Designing a minibinder against a RelE/StbE family toxin

The target is a type II toxin-antitoxin system mRNA interferase toxin of the RelE/StbE family, from a Spirochaetota bacterium.

Target sequence: MYTLIYDNDALKVLKRMDKQDRRLIIDSLDKLILSYTPALEMELSKTGKLKKLKGQWAGFYRLHFRSFLIIYKKYKDKLVILIVRIGNRKDVYR

Starting binder sequence: MSEEARRRYEAIFEIIDELGEETGNPRLAEELKEFAREQMEAGMVSLEAIKGILLIIIARFARNAGFSDELEDRLIRLYERRLEAVQ

In silico complex, binder last:
């Protein structure tokens, strides 16, 4: 069973978020950790919500959830959340 | 880990127990203490990191107990000041 680690940068972003967005991300990651299996990874990848990153981000995963983008890595029995972004398409592409 | 960071995490554990008692949810308190311990062991020990951890803890209790936005904000300010006061 994975446990959840929030990196320093993720904690900073959560602190600045609107409260409802913060609650939603926390709830989503709590649910993700409870059911995180290879089968879930495959299902999320097939639906386009999860992507294993390449290049300089090799070993990291990108998860889309509505207007949130979450970048994380797996390390032993932990999911380490490194980046949490809120934005519309305009902000993401800048 | 610095002595200040250790004392701040001790305050975090106390805050979790206080909220668990106040909301009648000691099981959530135990879960959140384990979460906080994992963050500490992973090196999330700066004041800003510990404040972020506090926000997660309060959000979890707010969801479970149905805190109003005003109560949640007051608790954040109260407990952030407690963390800042640690020497």
């Amino acid at each position: 069973m994975y446990t959840l680690i929030y990196d320093n940068d993720a904690l900073k972003v959560l602190k600045r978020m609107d409260k409802q967005d913060r609650r939603l991300i926390i709830d989503s990651l709590d649910k993700l950790i409870l059911s995180y299996t290879p089968a879930l990874e495959m299902e999320l990848s097939k639906t386009g919500k999860l992507k294993k990153l390449k290049g300089q981000w090799a070993g990291f995963y990108r998860l889309h959830f509505r207007s949130f983008l979450i970048i994380y890595k797996k390390y032993k029995d932990k999911l380490v959340i490194l980046i949490v972004r809120i934005g519309n398409r305009k902000d993401v592409y800048r | 880990m610095s002595e200040e960071a250790r004392r701040r995490y001790e305050a975090i554990f106390e805050i979790i127990d206080e909220l668990g008692e106040e909301t009648g949810n000691p099981r959530l308190a135990e879960e959140l203490k384990e979460f906080a311990r994992e963050q500490m062991e992973a090196g999330m020990v700066s004041l800003e990191a510990i404040k972020g951890i506090l926000l997660i803890i309060i959000a979890r209790f707010a969801r479970n107990a149905g805190f109003s936005d005003e109560l949640e904000d007051r608790l954040i300010r109260l407990y952030e000041r407690r963390l800042e006061a640690v020497q």

All structures and binding outcomes described here are predictions from modeled complexes, not measurements.

The first round changes K to S at position 51 and A to G at position 59, both in the binder's third helix, and is predicted to impair binding. S51 still lies against the target's K15, but G59 gives up alanine's faint touch on the target's I26. The binder also loses E48's salt bridge to target K15 and I56's contact with target L14, while E48 now meets target K12. Glycine may loosen the helix, though either change could be responsible. The starting design remains the parent sequence.

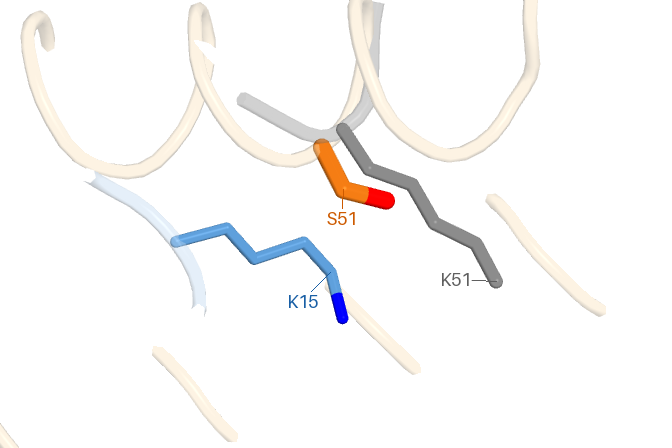
K to S at position 51 beside the target's K15, with the old side chain in gray, the new one in orange and the target's residues in blue. These views use one predicted model apiece and draw its polar contacts as dashes; the text goes by what most predictions agree on, which may be fewer bonds.

With R to Y at position 63, the binder is predicted to bind much worse. In the parent sequence, this third-helix arginine forms salt bridges with the target's D27 and D30. Tyrosine has no positive charge to offer them, which probably explains why the variant finds no reliable placement on the target.

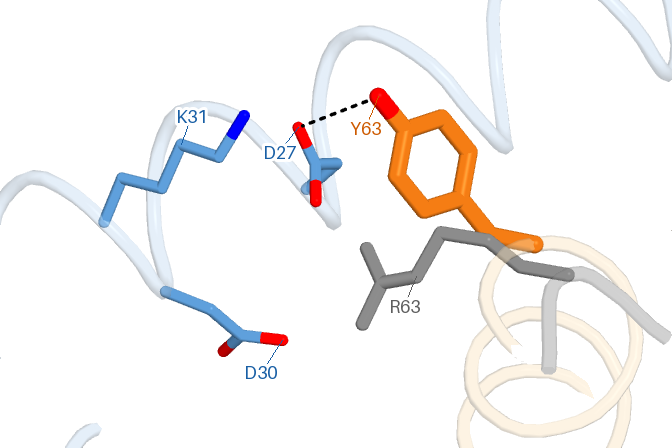
R to Y at position 63, with the target's D27, D30 and K31.

The next round pairs R to G at position 60 with D to G at position 69, and is predicted to impair binding severely. The binder's R60 normally rests on the target's I26 and pairs with its D30, while D69, in the fourth helix, contacts the target's K19 and pairs with its R23. Glycines remove both charges and tend to destabilize helices. No dependable complex emerges.

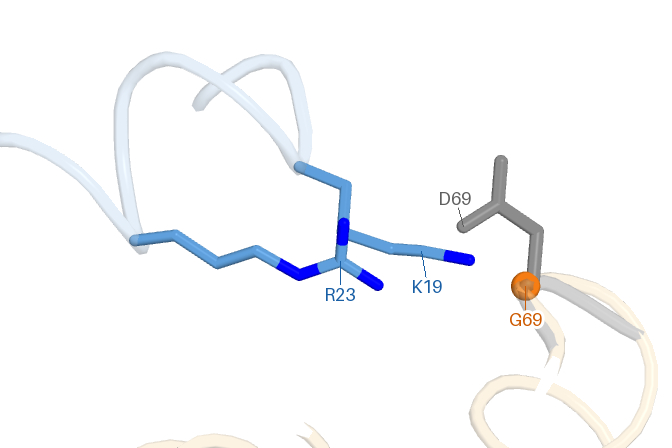
D to G at position 69, overlaid on the parent's pose, with the target's K19 and R23.

Changing A to D at position 59 is predicted to make binding much worse. The alanine only grazes the target's I26, and with aspartate the binding arrangement becomes uncertain. A plausible reason is that a carboxylate is poorly suited to a spot beside a hydrophobic side chain and near the target's acidic D27.

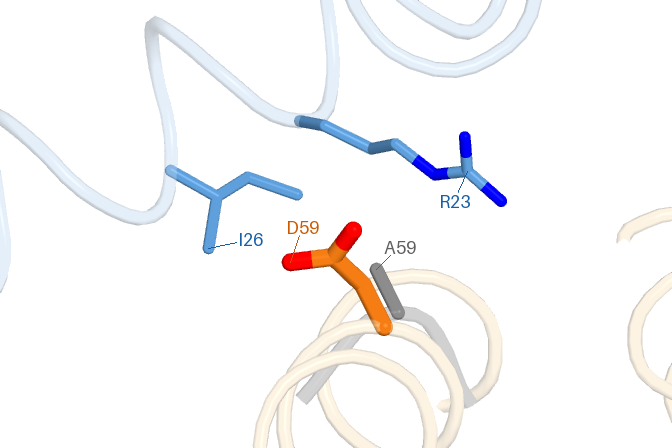
A to D at position 59, with the target's R23 and I26.

A change of F to W at position 67 is predicted to impair binding. Neither ring makes a lasting contact with the target from this binder loop, so the contacts do not explain the result. The larger ring might disturb the binder's own packing.

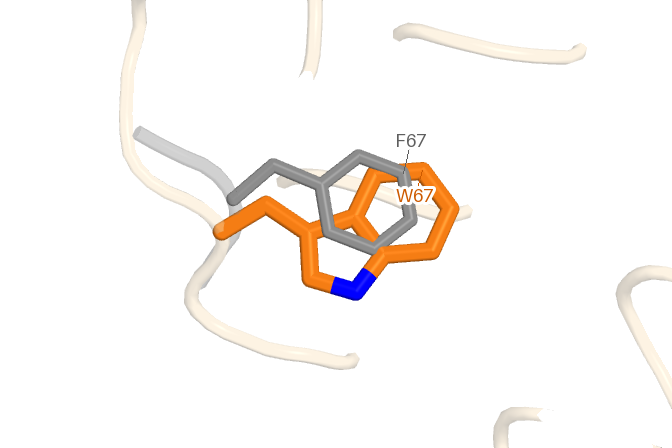
F to W at position 67, with no target residue near enough to be drawn.

When A to E at position 49 is combined with D to E at position 73, the design is predicted to bind far worse. The parent's A49, in the third helix, brushes the target's N8 and L11, and its D73, in the fourth, forms a salt bridge with the target's K19. The variant has no well-defined position on the target. Both side chains grow longer, so crowding at 49 and a misplaced charge at 73 are both possible causes.

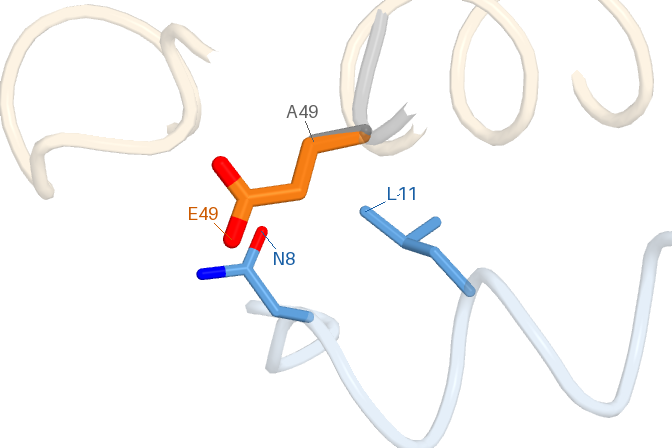
A to E at position 49, overlaid on the parent's pose, with the target's N8 and L11.

The change of F to Y at position 35 is predicted to impair binding sharply. From the binder's second helix, F35 lies against Y6 on a target strand. Tyrosine adds only a hydroxyl, yet the complex no longer models convincingly, suggesting that the site has no room or no partner for that polar group.

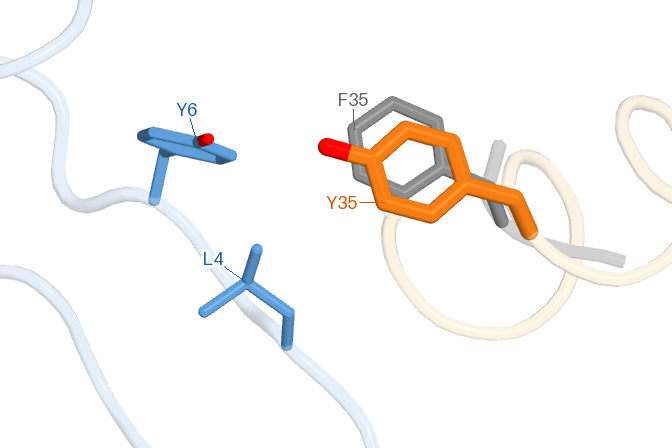
F to Y at position 35, with the target's L4 and Y6.

With R to K at position 60, predicted binding is much worse. Lysine keeps the charge with which arginine meets the target's D30, but no reliable complex forms. Charge alone seems insufficient: arginine reaches farther, and its flat guanidinium group can donate hydrogen bonds in several directions while its stem lies along the target's I26.

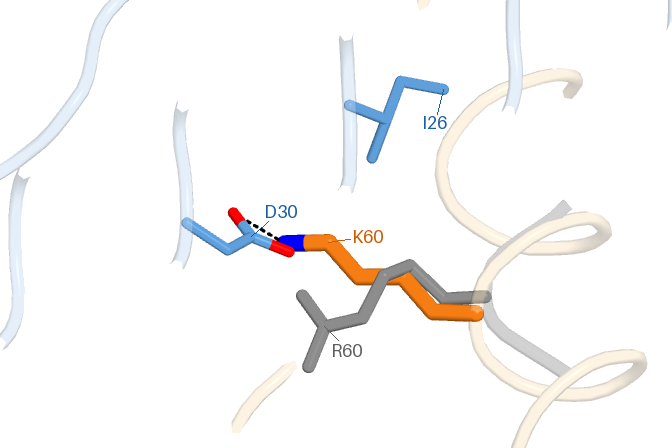
R to K at position 60, with the target's I26 and D30.

Two changes together, I to L at position 56 and F to L at position 67, are predicted to impair binding greatly. In the third helix, I56 nestles among the target's Y6, L14 and I26. Leucine keeps Y6 and I26 but loses L14, so its different branching may fill this hydrophobic patch less well. Position 67 still has no steady contact with the target, although an effect through the binder's fold cannot be excluded.

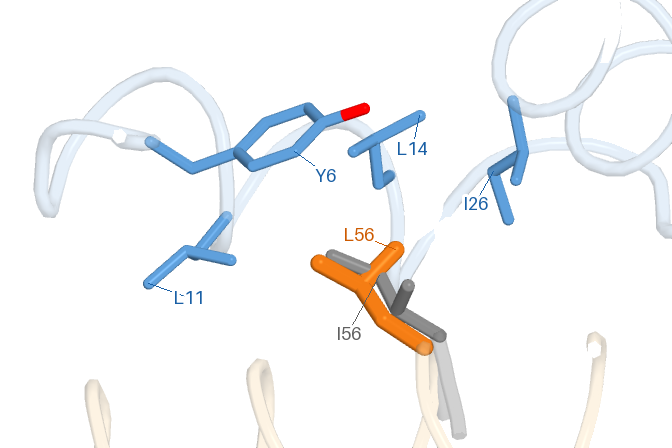
I to L at position 56, with the target's Y6, L11, L14 and I26.

A variant with R to Q at position 63 and I to Y at position 76 is predicted to bind much worse. The binder settles into a different pose. Q63 lies against the target's T47, in place of arginine's bridges to D27 and D30, and position 76, in the fourth helix, moves from skimming the target's R22 to skimming its K31. Losing the charged anchor may free the binder to shift, though the bulky tyrosine could contribute.

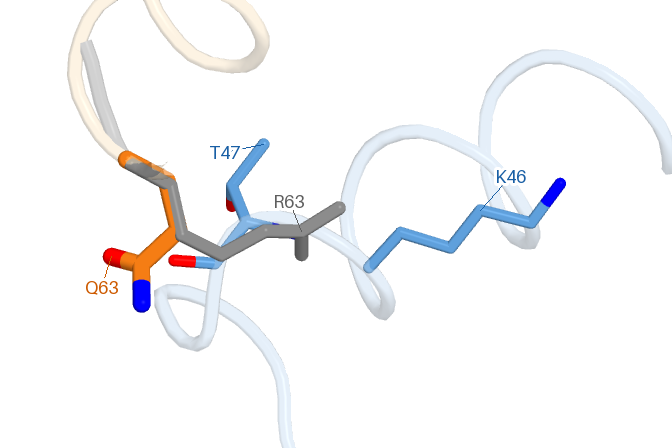
R to Q at position 63, with the parent overlaid on the new pose and the target's K46 and T47 drawn.

Changing E to K at position 80 is predicted to cause a large loss of binding. This fourth-helix glutamate only just reaches the target's K15, and lysine makes no lasting contact. So small a contact hardly explains the outcome, but reversing the charge may create repulsion from the target's basic surface.

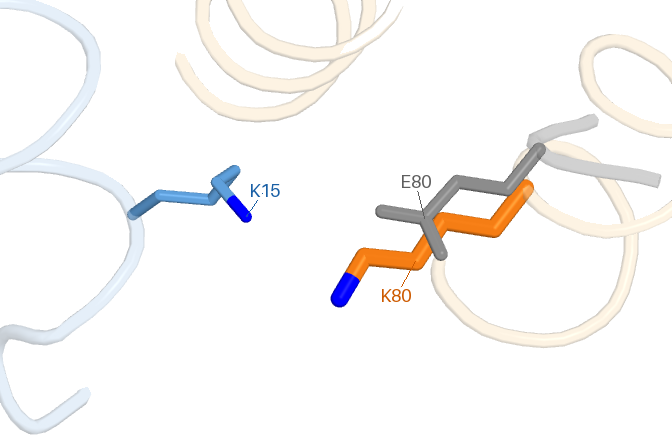
E to K at position 80, with the target's K15.

Next come I to M at position 56 and R to E at position 63, which together are predicted to bind far worse. Flexible methionine replaces the branched side chain that fits against the target's Y6, L14 and I26, and glutamate puts a negative charge where arginine paired with the target's D27 and D30. The binder's placement becomes unreliable. Repulsion is a likely factor, but the two effects cannot be separated.

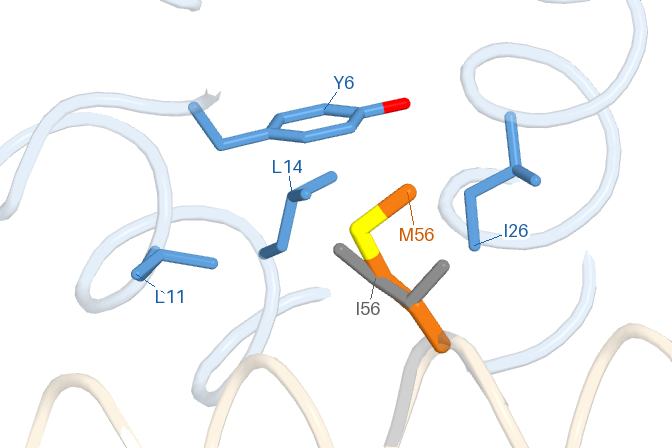
I to M at position 56, overlaid on the parent's pose, with the target's Y6, L11, L14 and I26.

The change of R to H at position 60 is predicted to impair binding strongly. Histidine makes a hydrogen bond to the target's D30, but the salt bridge and the packing against the target's I26 and D30 are gone. Taken with the lysine result, this suggests that the site needs arginine's charge and shape together.

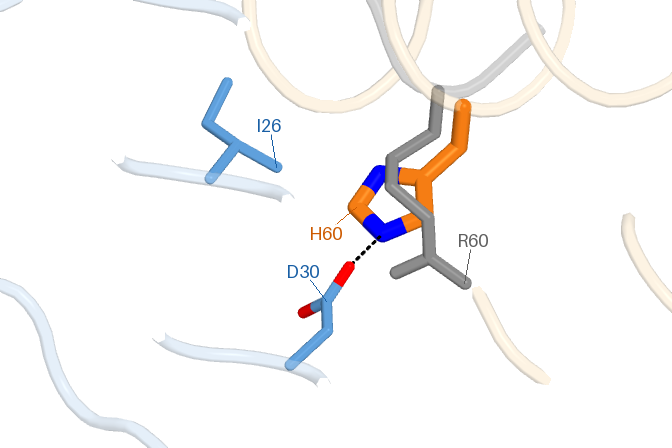
R to H at position 60, with the target's I26 and D30.

With A to I at position 49, the binder is predicted to bind much worse. Alanine sits lightly against the target's N8 and L11, whereas the isoleucine variant yields no trustworthy complex. A bulky side chain that branches close to the backbone may not fit there, even with a leucine nearby.

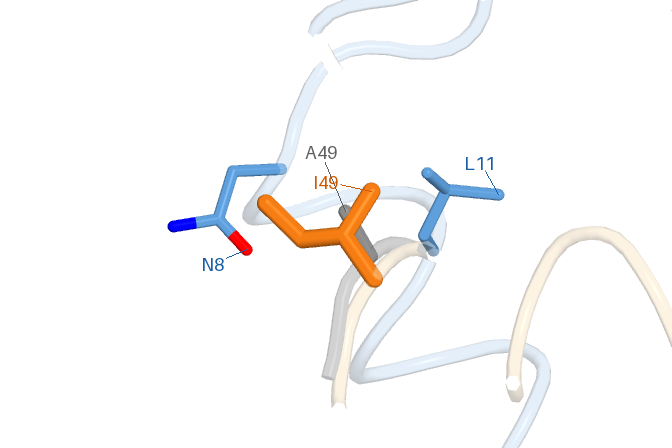
A to I at position 49, with the target's N8 and L11.

Combining L to M at position 55 with R to K at position 63 is predicted to impair binding. In the third helix, M55 keeps leucine's contacts with the target's K15 and R22 and also reaches its L14. K63 pairs with the target's D27 but no longer with D30. Elsewhere, the binder's E80 gains a salt bridge to target K15, while its M44 loses target L11 and its I56 loses target L14. The gains apparently fail to offset the losses.

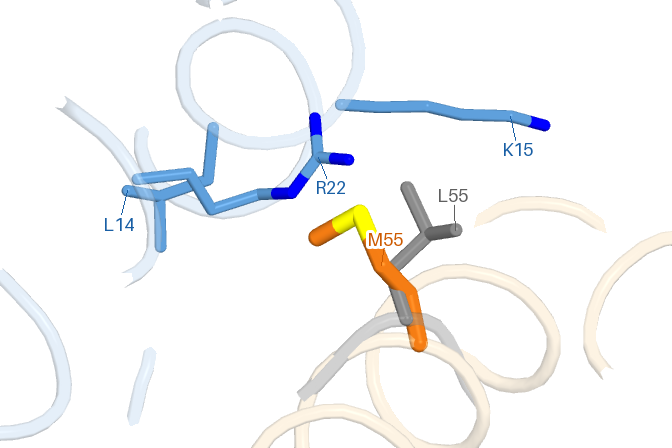
L to M at position 55, with the target's L14, K15 and R22.

A round with A to D at position 49 and A to H at position 59 is predicted to improve binding greatly. Where alanine scarcely reached the target's I26, H59 lies against the target's R23, I26 and D27 and hydrogen bonds to D27. D49, like the alanine before it, only grazes the target's N8 and L11.

The surrounding contacts adjust. The binder's E48 gains a backbone hydrogen bond with target K15, and its D69 trades a backbone hydrogen bond with target K19 for a hydrogen bond to Q20 and packing on R23. Binder R63 and E72 lose their packing on target D27 and K19, respectively. Histidine plausibly fills a gap that alanine and glycine leave open, without the negative charge of aspartate, but neither change is tested alone. Both are carried forward in the new parent sequence.

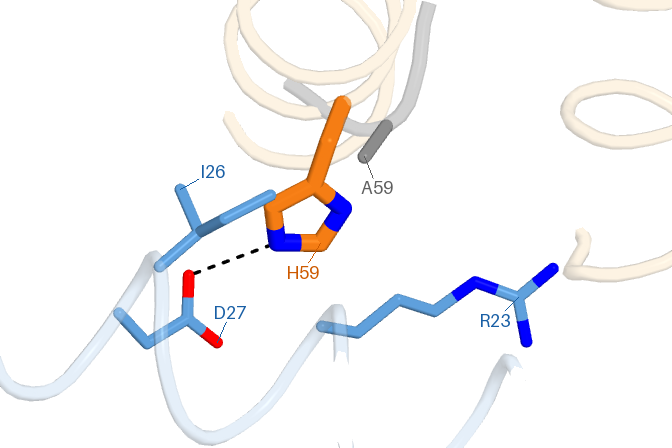
A to H at position 59, with the target's R23, I26 and D27.

On this parent, K to E at position 51 is predicted to improve binding. Both side chains only brush the target's K15, so the benefit may come from replacing a like charge with an opposite one near that lysine. The binder's preceding loop also resettles: M44 leaves the target's N8 and L11 for L82, V45 takes up L11, and S46 gains a backbone hydrogen bond with N8. The binder's E48 loses its salt bridge to target K15, which therefore seems dispensable. E51 joins the parent sequence.

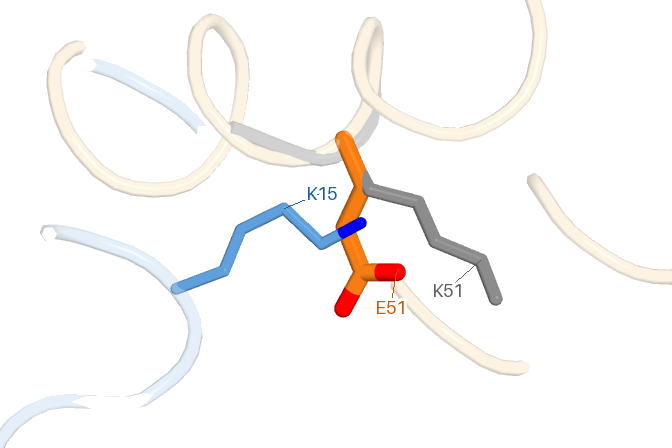
K to E at position 51, with the target's K15.

Changing S to W at position 46 and R to N at position 60 is predicted to make binding far worse. The binder's S46 hydrogen bonds to the target's N8 through both backbone and side chain, and R60 pairs with the target's D30. Tryptophan is much bulkier than serine, asparagine is short and neutral, and the variant cannot be placed with confidence. Either change could account for this, and the parent sequence is retained.

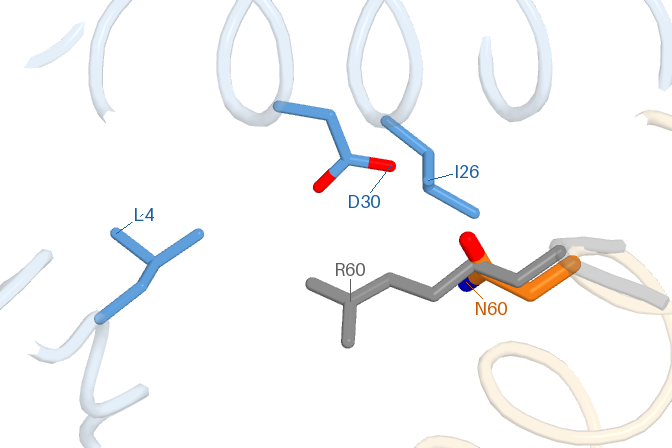
R to N at position 60, overlaid on the parent's pose, with the target's L4, I26 and D30.

The best design overall carries D49, E51 and H59. It is predicted to bind much better than the starting design, and its interface is modeled with confidence. In this complex, the binder's D49 is more engaged than when first introduced, with a hydrogen bond to the target's N8 and salt bridges to its K12 and K15.

Final binder sequence: MSEEARRRYEAIFEIIDELGEETGNPRLAEELKEFAREQMEAGMVSLEDIEGILLIIIHRFARNAGFSDELEDRLIRLYERRLEAVQ

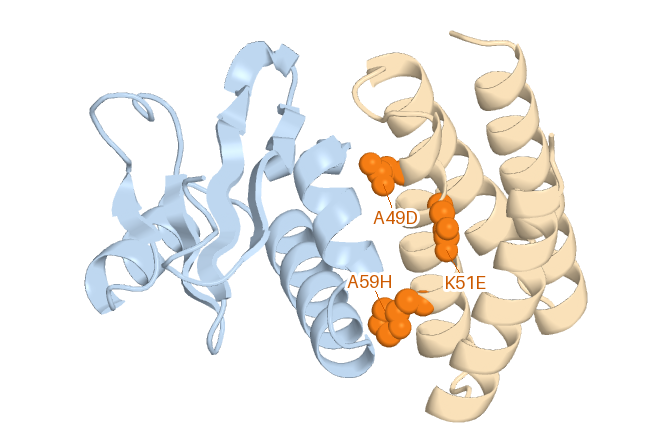
The whole final complex, with the target in pale blue, the binder in pale orange and the side chains that differ from the start as orange spheres.

The predictions favor a binder with a closely fitted hydrophobic center and matching charges on either side. At the center, they favor phenylalanine at binder position 35 against the target's Y6, and isoleucine at 56 among the target's Y6, L14 and I26. Binder V45, I53 and L55 extend this packing, while Q39 hydrogen bonds to the target's strand backbone and S46 to its N8. Facing the target's acidic D27 and D30, they favor arginines at 60 and 63, with histidine at 59 spanning the target's R23, I26 and D27. Facing the basic K12, K15, K19 and R23, they favor acidic binder residues: D49, E51, D69, E72, D73 and E80. Support for D49 and H59 comes only from their joint introduction, and several other positions are never varied alone.

The predictions argue against replacing either arginine, even with lysine, and against tyrosine at 35, isoleucine at 49, aspartate at 59, tryptophan at 67 or lysine at 80. Variants that include glycine in the contacting helices, or leucine or methionine at 56, also fare worse, although always with a second change present.